Scientist: The target is a carboxymuconolactone decarboxylase family protein from Sphingobium.

Target sequence: MHTQLNWMDAQPAAAKAMMALEGAVLKGAIEKPLAELVRMRVSQMNGCAFCMDMHSHDMIKAGENPQRIFVLSGWRDSPVFSGRERAALAWAEAMTSLASGHPDAAAHEALDAHFTDAEKVELTLLIVTINGWNRFGVGFGMVHPLRN

Starting binder: STYEFLLLMAGQKIIPYMDEGGTDLDKYDDNVGLTYKQVLKVFKNNPKLFDLLPDDQVEKIKEYISQ

Predicted structure:
Amino acid sequence: MHTQLNWMDAQPAAAKAMMALEGAVLKGAIEKPLAELVRMRVSQMNGCAFCMDMHSHDMIKAGENPQRIFVLSGWRDSPVFSGRERAALAWAEAMTSLASGHPDAAAHEALDAHFTDAEKVELTLLIVTINGWNRFGVGFGMVHPLRN
Amino acid sequence: STYEFLLLMAGQKIIPYMDEGGTDLDKYDDNVGLTYKQVLKVFKNNPKLFDLLPDDQVEKIKEYISQ
């Protein structure tokens, strides 16, 4: 196993900043199973295999139904996600793909129906943080372990 | 590197676990392949890892190393 650059050693301040964001997310009220769905979906969209491996493994260990992970990228067509989960996933996709367009009225309405103002900001911080982790992971070639 | 990242993430999981009264240090983190007790020992023996964490997380980990 090898990486393109050991970015945490090259600039420890970057690791420290990312760990501070992660700490703030963990102190928030967004429930952990929902946060993992969001992390997994964003990681799929950004193609971060390292992050997909870690989060899918953590989800299964925490008791997540593997079917929900397998169909996650097709969540719009699946009956296994709640209204609150669908609102979070729609927001996560819109906020990850900002160059392709901004969140629409339906995404905002779904958030309003399922999240408090504080939770909307917390959900957005979660999305920002996982997008950040994905960029370091993809950009500097982090490789997941084999799970034999 | 990857192992350092996994150690930091394990440390981040230990903090809320112990803040909430968790006592089972044989609890295992499958990503780093260590128990919580072993993770704390790695931090104790490798203080350069603390350069990768904000001060409040460093203080919490050091607190739980000393318990």

Colleague: Every structure and outcome here comes from prediction, and none is measured.

Scientist: The starting binder is our template. In its first helix, Thr2 rests on target Phe50 and Glu4 sits near the like-charged Asp9. In its loops, Asp30 hydrogen-bonds to target His57 and salt-bridges to Lys61, while Leu53 touches target Met19. What does T2W/E4H/D30T/L53Y do?

Colleague: That variant ranks far lower. Trp2 also reaches target Pro145, His4 has no steady partner, and Tyr53 stays on target Met19. Thr30 gains a backbone hydrogen bond to target Arg147 but gives up the His57 bond and the salt bridge, which may account for part of the drop.

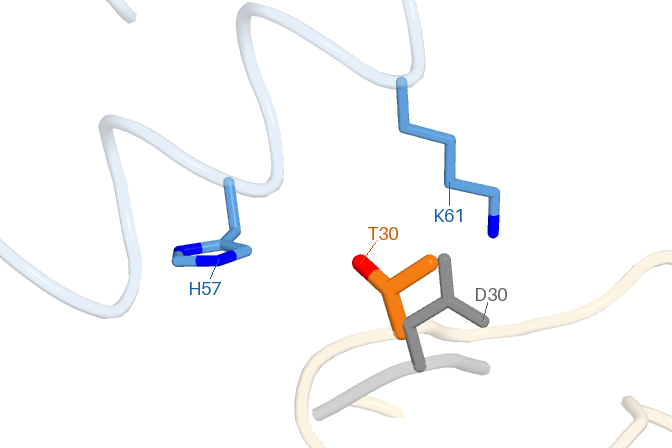
D30T near target His57 and Lys61, with the old side chain gray, the new one orange and target residues blue. Only one of the repeated predictions is pictured each time, with dashes for its possible hydrogen bonds; the text goes by what most predictions agree on, which may be fewer bonds.

Scientist: And T2I/L8Y/Y28A/L53F? Binder Leu8, in the first helix, lies against target Met8 and Met19, while loop residue Tyr28 grazes target Lys61.

Colleague: It is strongly disfavored by the calculation. Phe53 keeps target Met19, but Ile2, Tyr8 and Ala28 make no lasting contact, and hydrogen bonds to target Asn6 and the Met19 backbone vanish. Tyrosine may be too bulky for the space by the methionines.

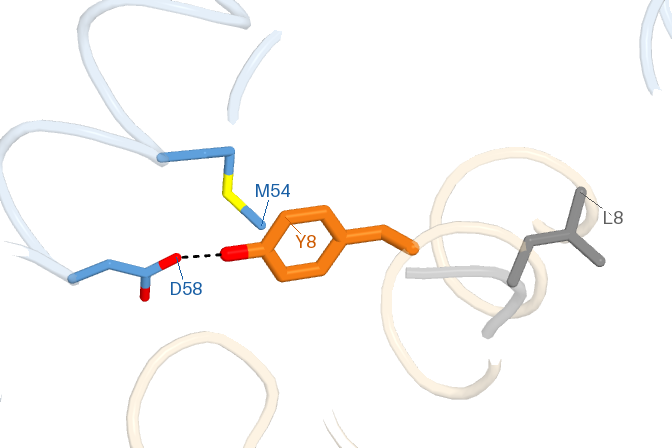
L8Y with target Met54 and Asp58, the old binder laid onto the new pose.

Scientist: What about E4N/L8T/N31E/P54D? In the binder's loops, Asn31 hydrogen-bonds to target Asp58 and Arg147, and Pro54 leans on target Lys16, Met19 and Ala20.

Colleague: It underperforms badly in silico, and the binder cannot be placed reliably. Plausibly, Thr8 and Asp54 sacrifice nonpolar contact while Glu31 repels target Asp58.

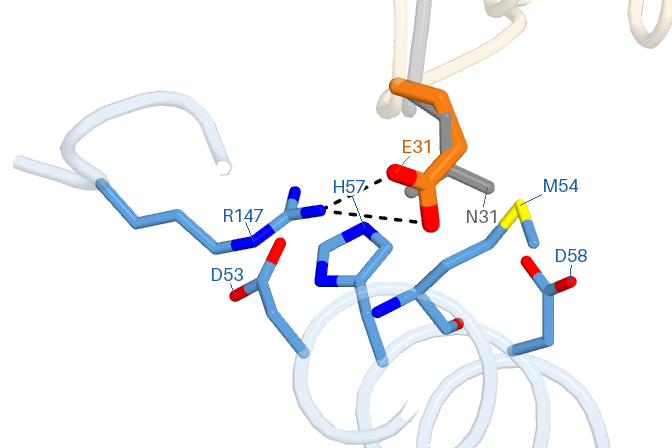
N31E with target Asp53, Met54, His57, Asp58 and Arg147.

Scientist: Binder Ser1 makes a backbone hydrogen bond to target Asn6, and Met9, in the first helix, contacts target Met19 and Glu22. How does S1Y/M9P/D30F/L53M fare?

Colleague: The set is predicted to be very damaging, and no dependable arrangement emerges. Proline probably disrupts the helix, and Phe30 cannot form a salt bridge with target Lys61.

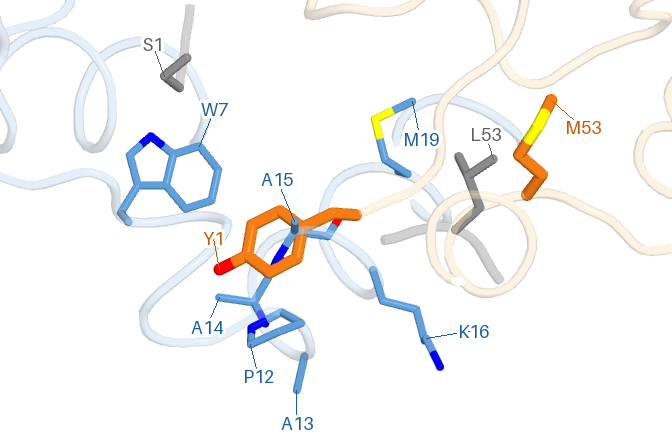
S1Y/L53M laid onto the template's pose, with target residues including Trp7, Lys16 and Met19.

Scientist: Take Q12E/Q57L. These glutamines, in the binder's first and fourth helices, both hydrogen-bond to the backbone of target Met19. Gln12 also lies against target Met19, Glu22 and Leu26.

Colleague: The pair ranks lower. Both hydrogen bonds go, Leu57 only brushes target Met19, and Glu12 brings negative charge beside target Glu22. Neither new side chain can donate a hydrogen bond, which likely matters here.

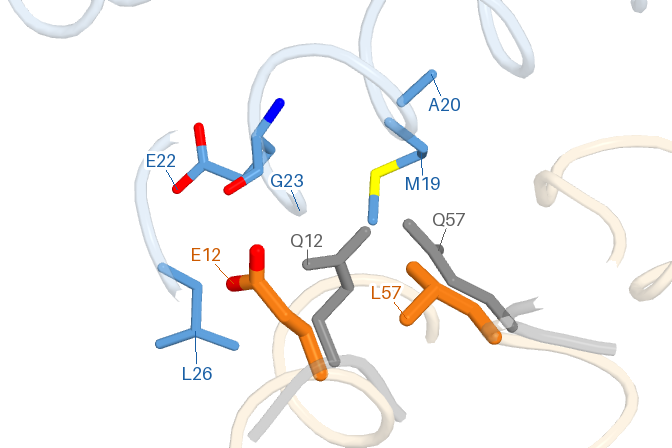
Q12E/Q57L around target Met19, Glu22 and Leu26.

Scientist: S1D/N31D puts acids where the binder hydrogen-bonds to target Asn6, Asp58 and Arg147. What happens?

Colleague: The swaps are predicted to be harmful. Asp1 hardly reaches target Asn6. Asp31 forms a salt bridge with target Arg147 but sits close to Asp58, so repulsion may outweigh the gain.

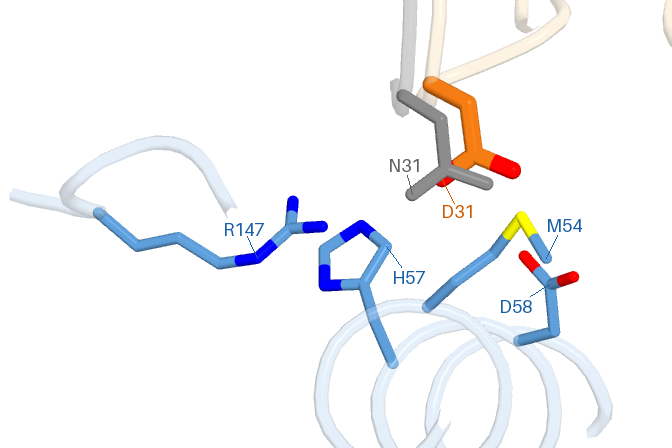
N31D beside target Met54, His57, Asp58 and Arg147.

Scientist: What of F5H/Q12S/D30F/P54N? Phe5, in the binder's first helix, nestles among target Met8, Phe50, Met54, Trp133 and Met142.

Colleague: The calculation heavily disfavors it and finds no trustworthy placement. Polar histidine seems a poor match for that greasy pocket, though the other swaps also replace interface residues.

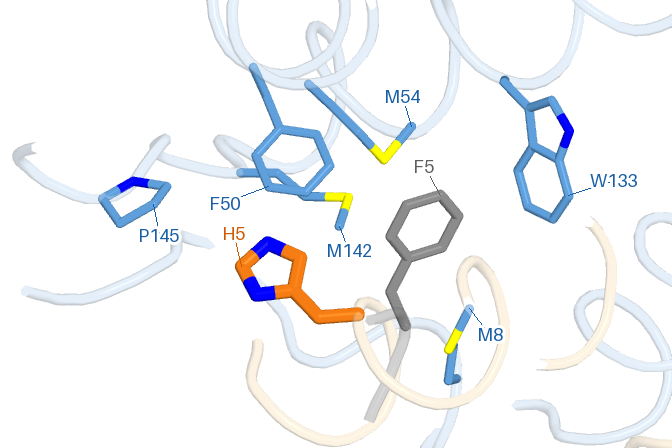
F5H laid onto the template's pose, among target residues including Met8, Phe50 and Trp133.

Scientist: And M9I/P54L, changing a helix residue and a loop residue that both touch target Met19?

Colleague: It ranks much lower, with the binder's position left uncertain. There are no reliable contacts to explain this, but the site may need methionine's flexible reach, proline's rigidity, or both.

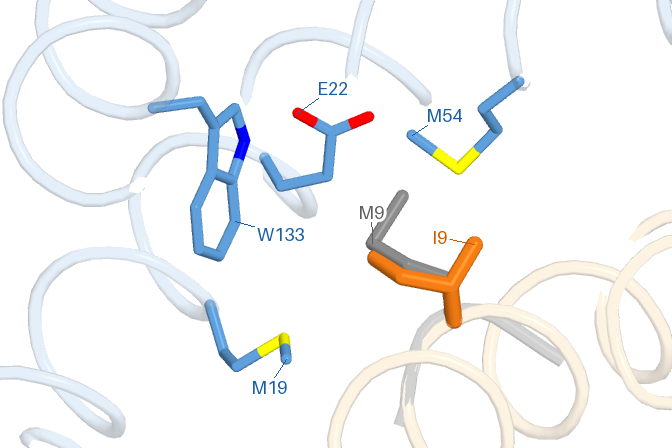
M9I with target Met19, Glu22, Met54 and Trp133.

Scientist: Leu6, in the binder's first helix, only skims target Phe50 and Met54, while Gln57 bonds to the target's Met19 backbone. How does L6K/Q57F do?

Colleague: This variant underperforms in silico, although binder Asp55 gains a salt bridge to target Lys16. Lys6 meets target Phe50 but approaches the positive Arg147, and Phe57 has no steady contact. Repulsion and the lost hydrogen bond could both contribute.

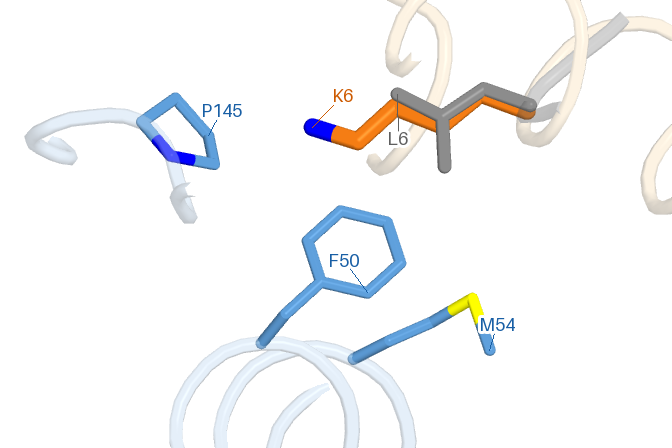
L6K near target Phe50, Met54 and Pro145.

Scientist: F5V/L53F shrinks the binder's pocket residue and enlarges a loop residue lying on target Met19. What follows?

Colleague: It is disfavored by the calculation. Val5 keeps target Met8, Phe50 and Met142 but misses Met54 and Trp133, while Phe53 still touches target Met19. The pocket is probably underfilled, despite new contacts from nearby binder residues.

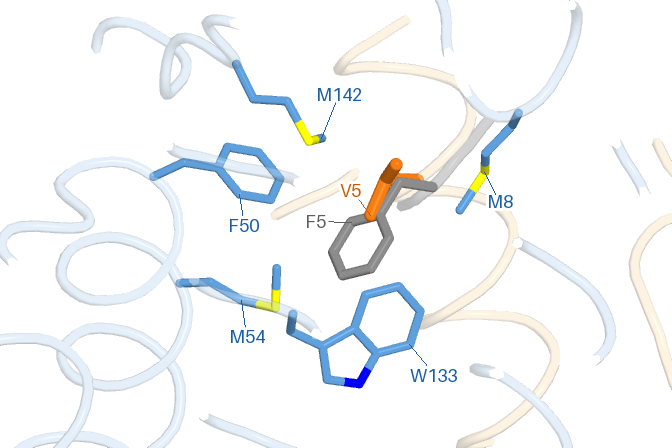
F5V among target Met8, Phe50, Met54, Trp133 and Met142.

Scientist: What about T2S/E4Q? Binder Thr2 touches target Phe50, and binder Glu4 faces target Asp9.

Colleague: It ranks higher and becomes the template. Ser2 keeps target Phe50 and hydrogen-bonds to the target's Gln4 and Val143 backbone. The binder's own Gln4 touches target Met8 and hydrogen-bonds to Asp9. Trading repulsion for a hydrogen bond likely helps, but neither swap is tested alone.

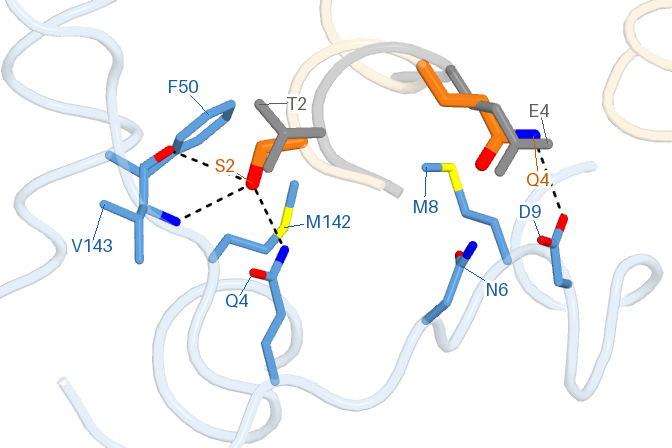
T2S/E4Q with target residues including Gln4, Asp9, Phe50 and Val143.

Scientist: In this template, Leu6 contacts target Phe50, Met54 and Pro145, and Asn31 contacts target Met54, Asp58 and Arg147. Loop residue Gly22 has no steady partner, and Leu52, in the third helix, lies on target Met8, Pro12 and Ala15. How does L6Y/G22K/N31H/L52M compare?

Colleague: It outperforms the template in silico and replaces it. Tyr6 and Met52 keep their predecessors' partners, and Lys22 stays free. His31 preserves the hydrogen bonds to target Asp58 and Arg147 while also pressing against His57 and Asp58. Fuller packing may be the reason, even though binder Lys13 loses its salt bridge to target Asp58.

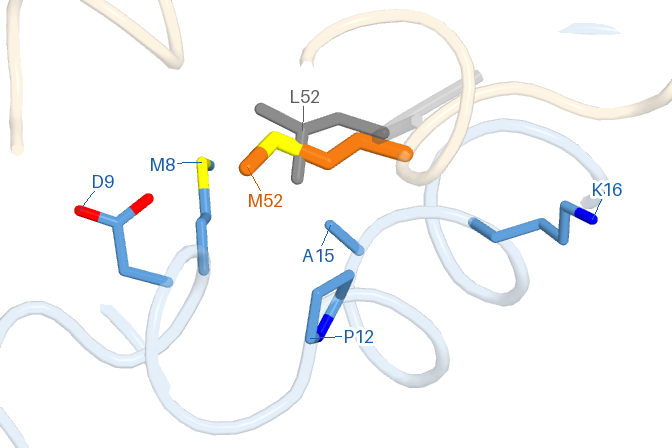
L52M beside target Met8, Asp9, Pro12, Ala15 and Lys16.

Scientist: Binder Gln4 now hydrogen-bonds to target Asn6 and Asp9, and Leu53 still touches target Met19. What does Q4I/L53V do?

Colleague: It is predicted to be harmless, ranking about level, so the template stays. Ile4 touches target Met8 without those hydrogen bonds, and Val53 just grazes target Lys16. Perhaps avoiding negative charge at binder position 4 matters more than the bonds.

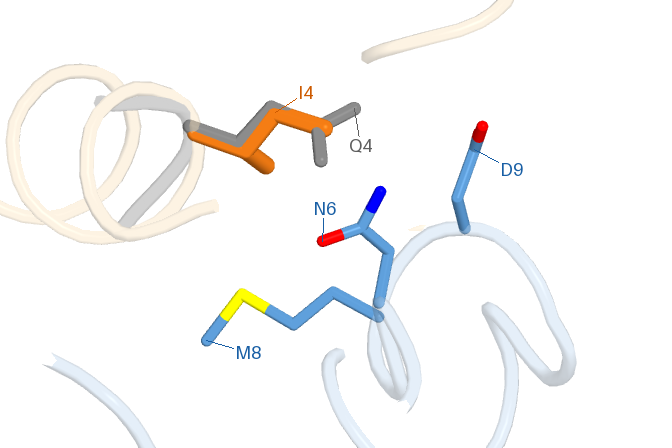
Q4I near target Asn6, Met8 and Asp9.

Scientist: And S1Y/Q12E, where the old residues hydrogen-bond to target Asn6 and the Met19 backbone?

Colleague: That is predicted to be highly damaging. Tyr1 lies against target Gln4 and Asn6 without the hydrogen bond. Glu12 bonds to the target's Gly23 backbone instead, but again sits beside Glu22. Both variants carrying Q12E fall, which suggests repulsion without isolating it.

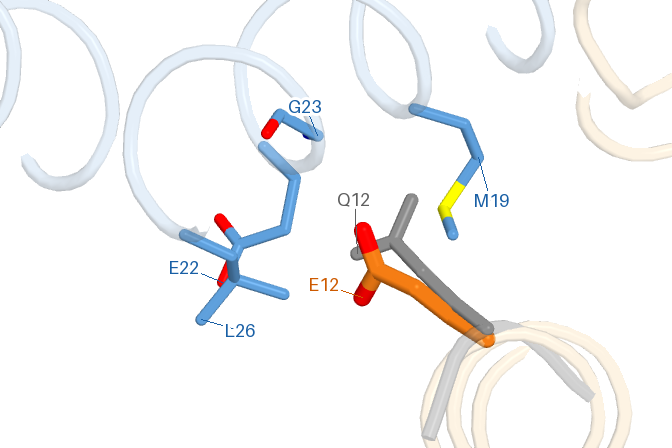
Q12E with target Met19, Glu22, Gly23 and Leu26.

Scientist: Binder Tyr6 covers target Phe50, Met54 and Pro145, and Pro54 rests on target Met19 and Ala20. What about Y6W/P54Y?

Colleague: It ranks far lower. Trp6 loses target Pro145, Tyr54 loses target Met19, and hydrogen bonds from binder Ser1, Ser2 and His31 drop away. The larger rings may push the binder out of position.

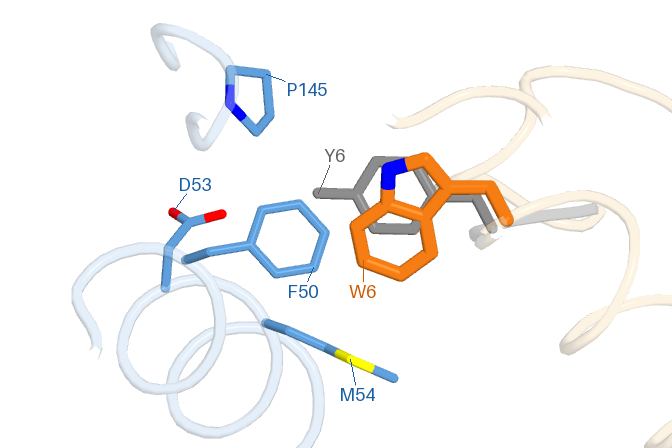
Y6W beside target Phe50, Asp53, Met54 and Pro145.

Scientist: How does P16L/S66A fare? Pro16, in the binder's first helix, touches target Leu26, while Ser66, in its fourth, has no steady partner.

Colleague: The pair is predicted to be advantageous and is carried forward. Neither new residue holds a target contact, so the interface doesn't explain the gain. Leucine and alanine both suit helices and might steady the binder's fold.

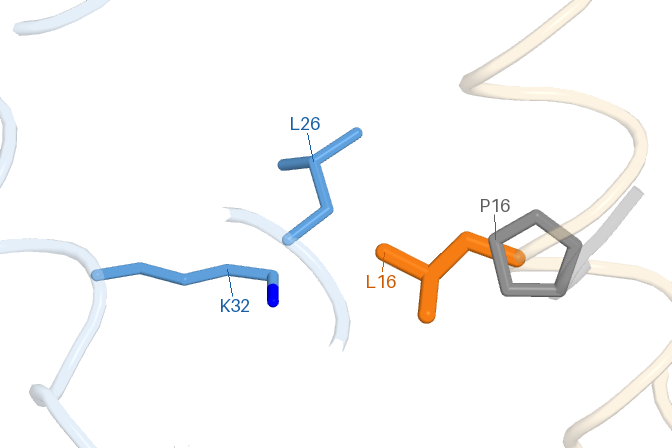
P16L with target Leu26 and Lys32.

Scientist: Which design comes out best overall?

Colleague: The one carrying T2S/E4Q/L6Y/P16L/G22K/N31H/L52M/S66A. It ranks far higher than the start, and its interface is confidently predicted.

Final binder: SSYQFYLLMAGQKIILYMDEGKTDLDKYDDHVGLTYKQVLKVFKNNPKLFDMLPDDQVEKIKEYIAQ

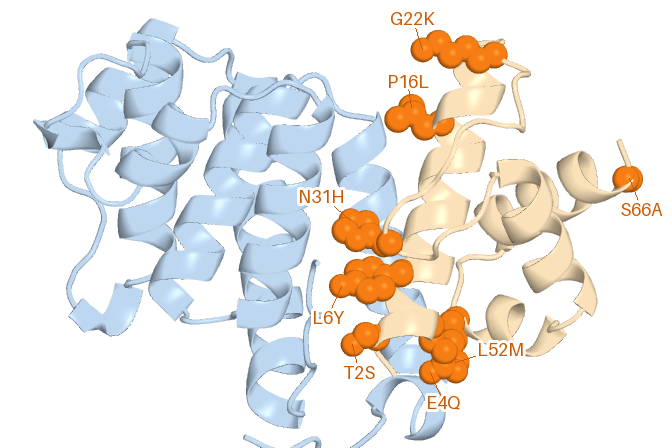
The whole final complex, with the target pale blue, the binder pale orange and side chains that differ from the start as orange spheres.

Scientist: So what does this target want from a binder?

Colleague: The predictions favor a largely nonpolar face on the binder's first helix. Phe5 fills the pocket around target Phe50 and Trp133, Tyr6 lies alongside, and Leu8 and Met9 cover target Met19. Binder Met52, Leu53 and Pro54 extend that surface along the target's Pro12 to Ala20 stretch.

Near the target's acids, they favor neutral side chains: binder Gln4 by Asp9, Gln12 by Glu22 and His31 by Asp58, with isoleucine apparently tolerated at position 4. The preferred design also ties Ser2, Gln12 and Gln57 to the target's backbone, and pairs Asp30 and Asp56 with target Lys61 and Lys27.

They disfavor variants with acids at binder positions 4, 12 or 31, a small or polar residue at 5, proline at 9, or bulkier rings such as Trp6, Tyr8 and Tyr54. Since every variant combines swaps, each of these single-position preferences remains an inference.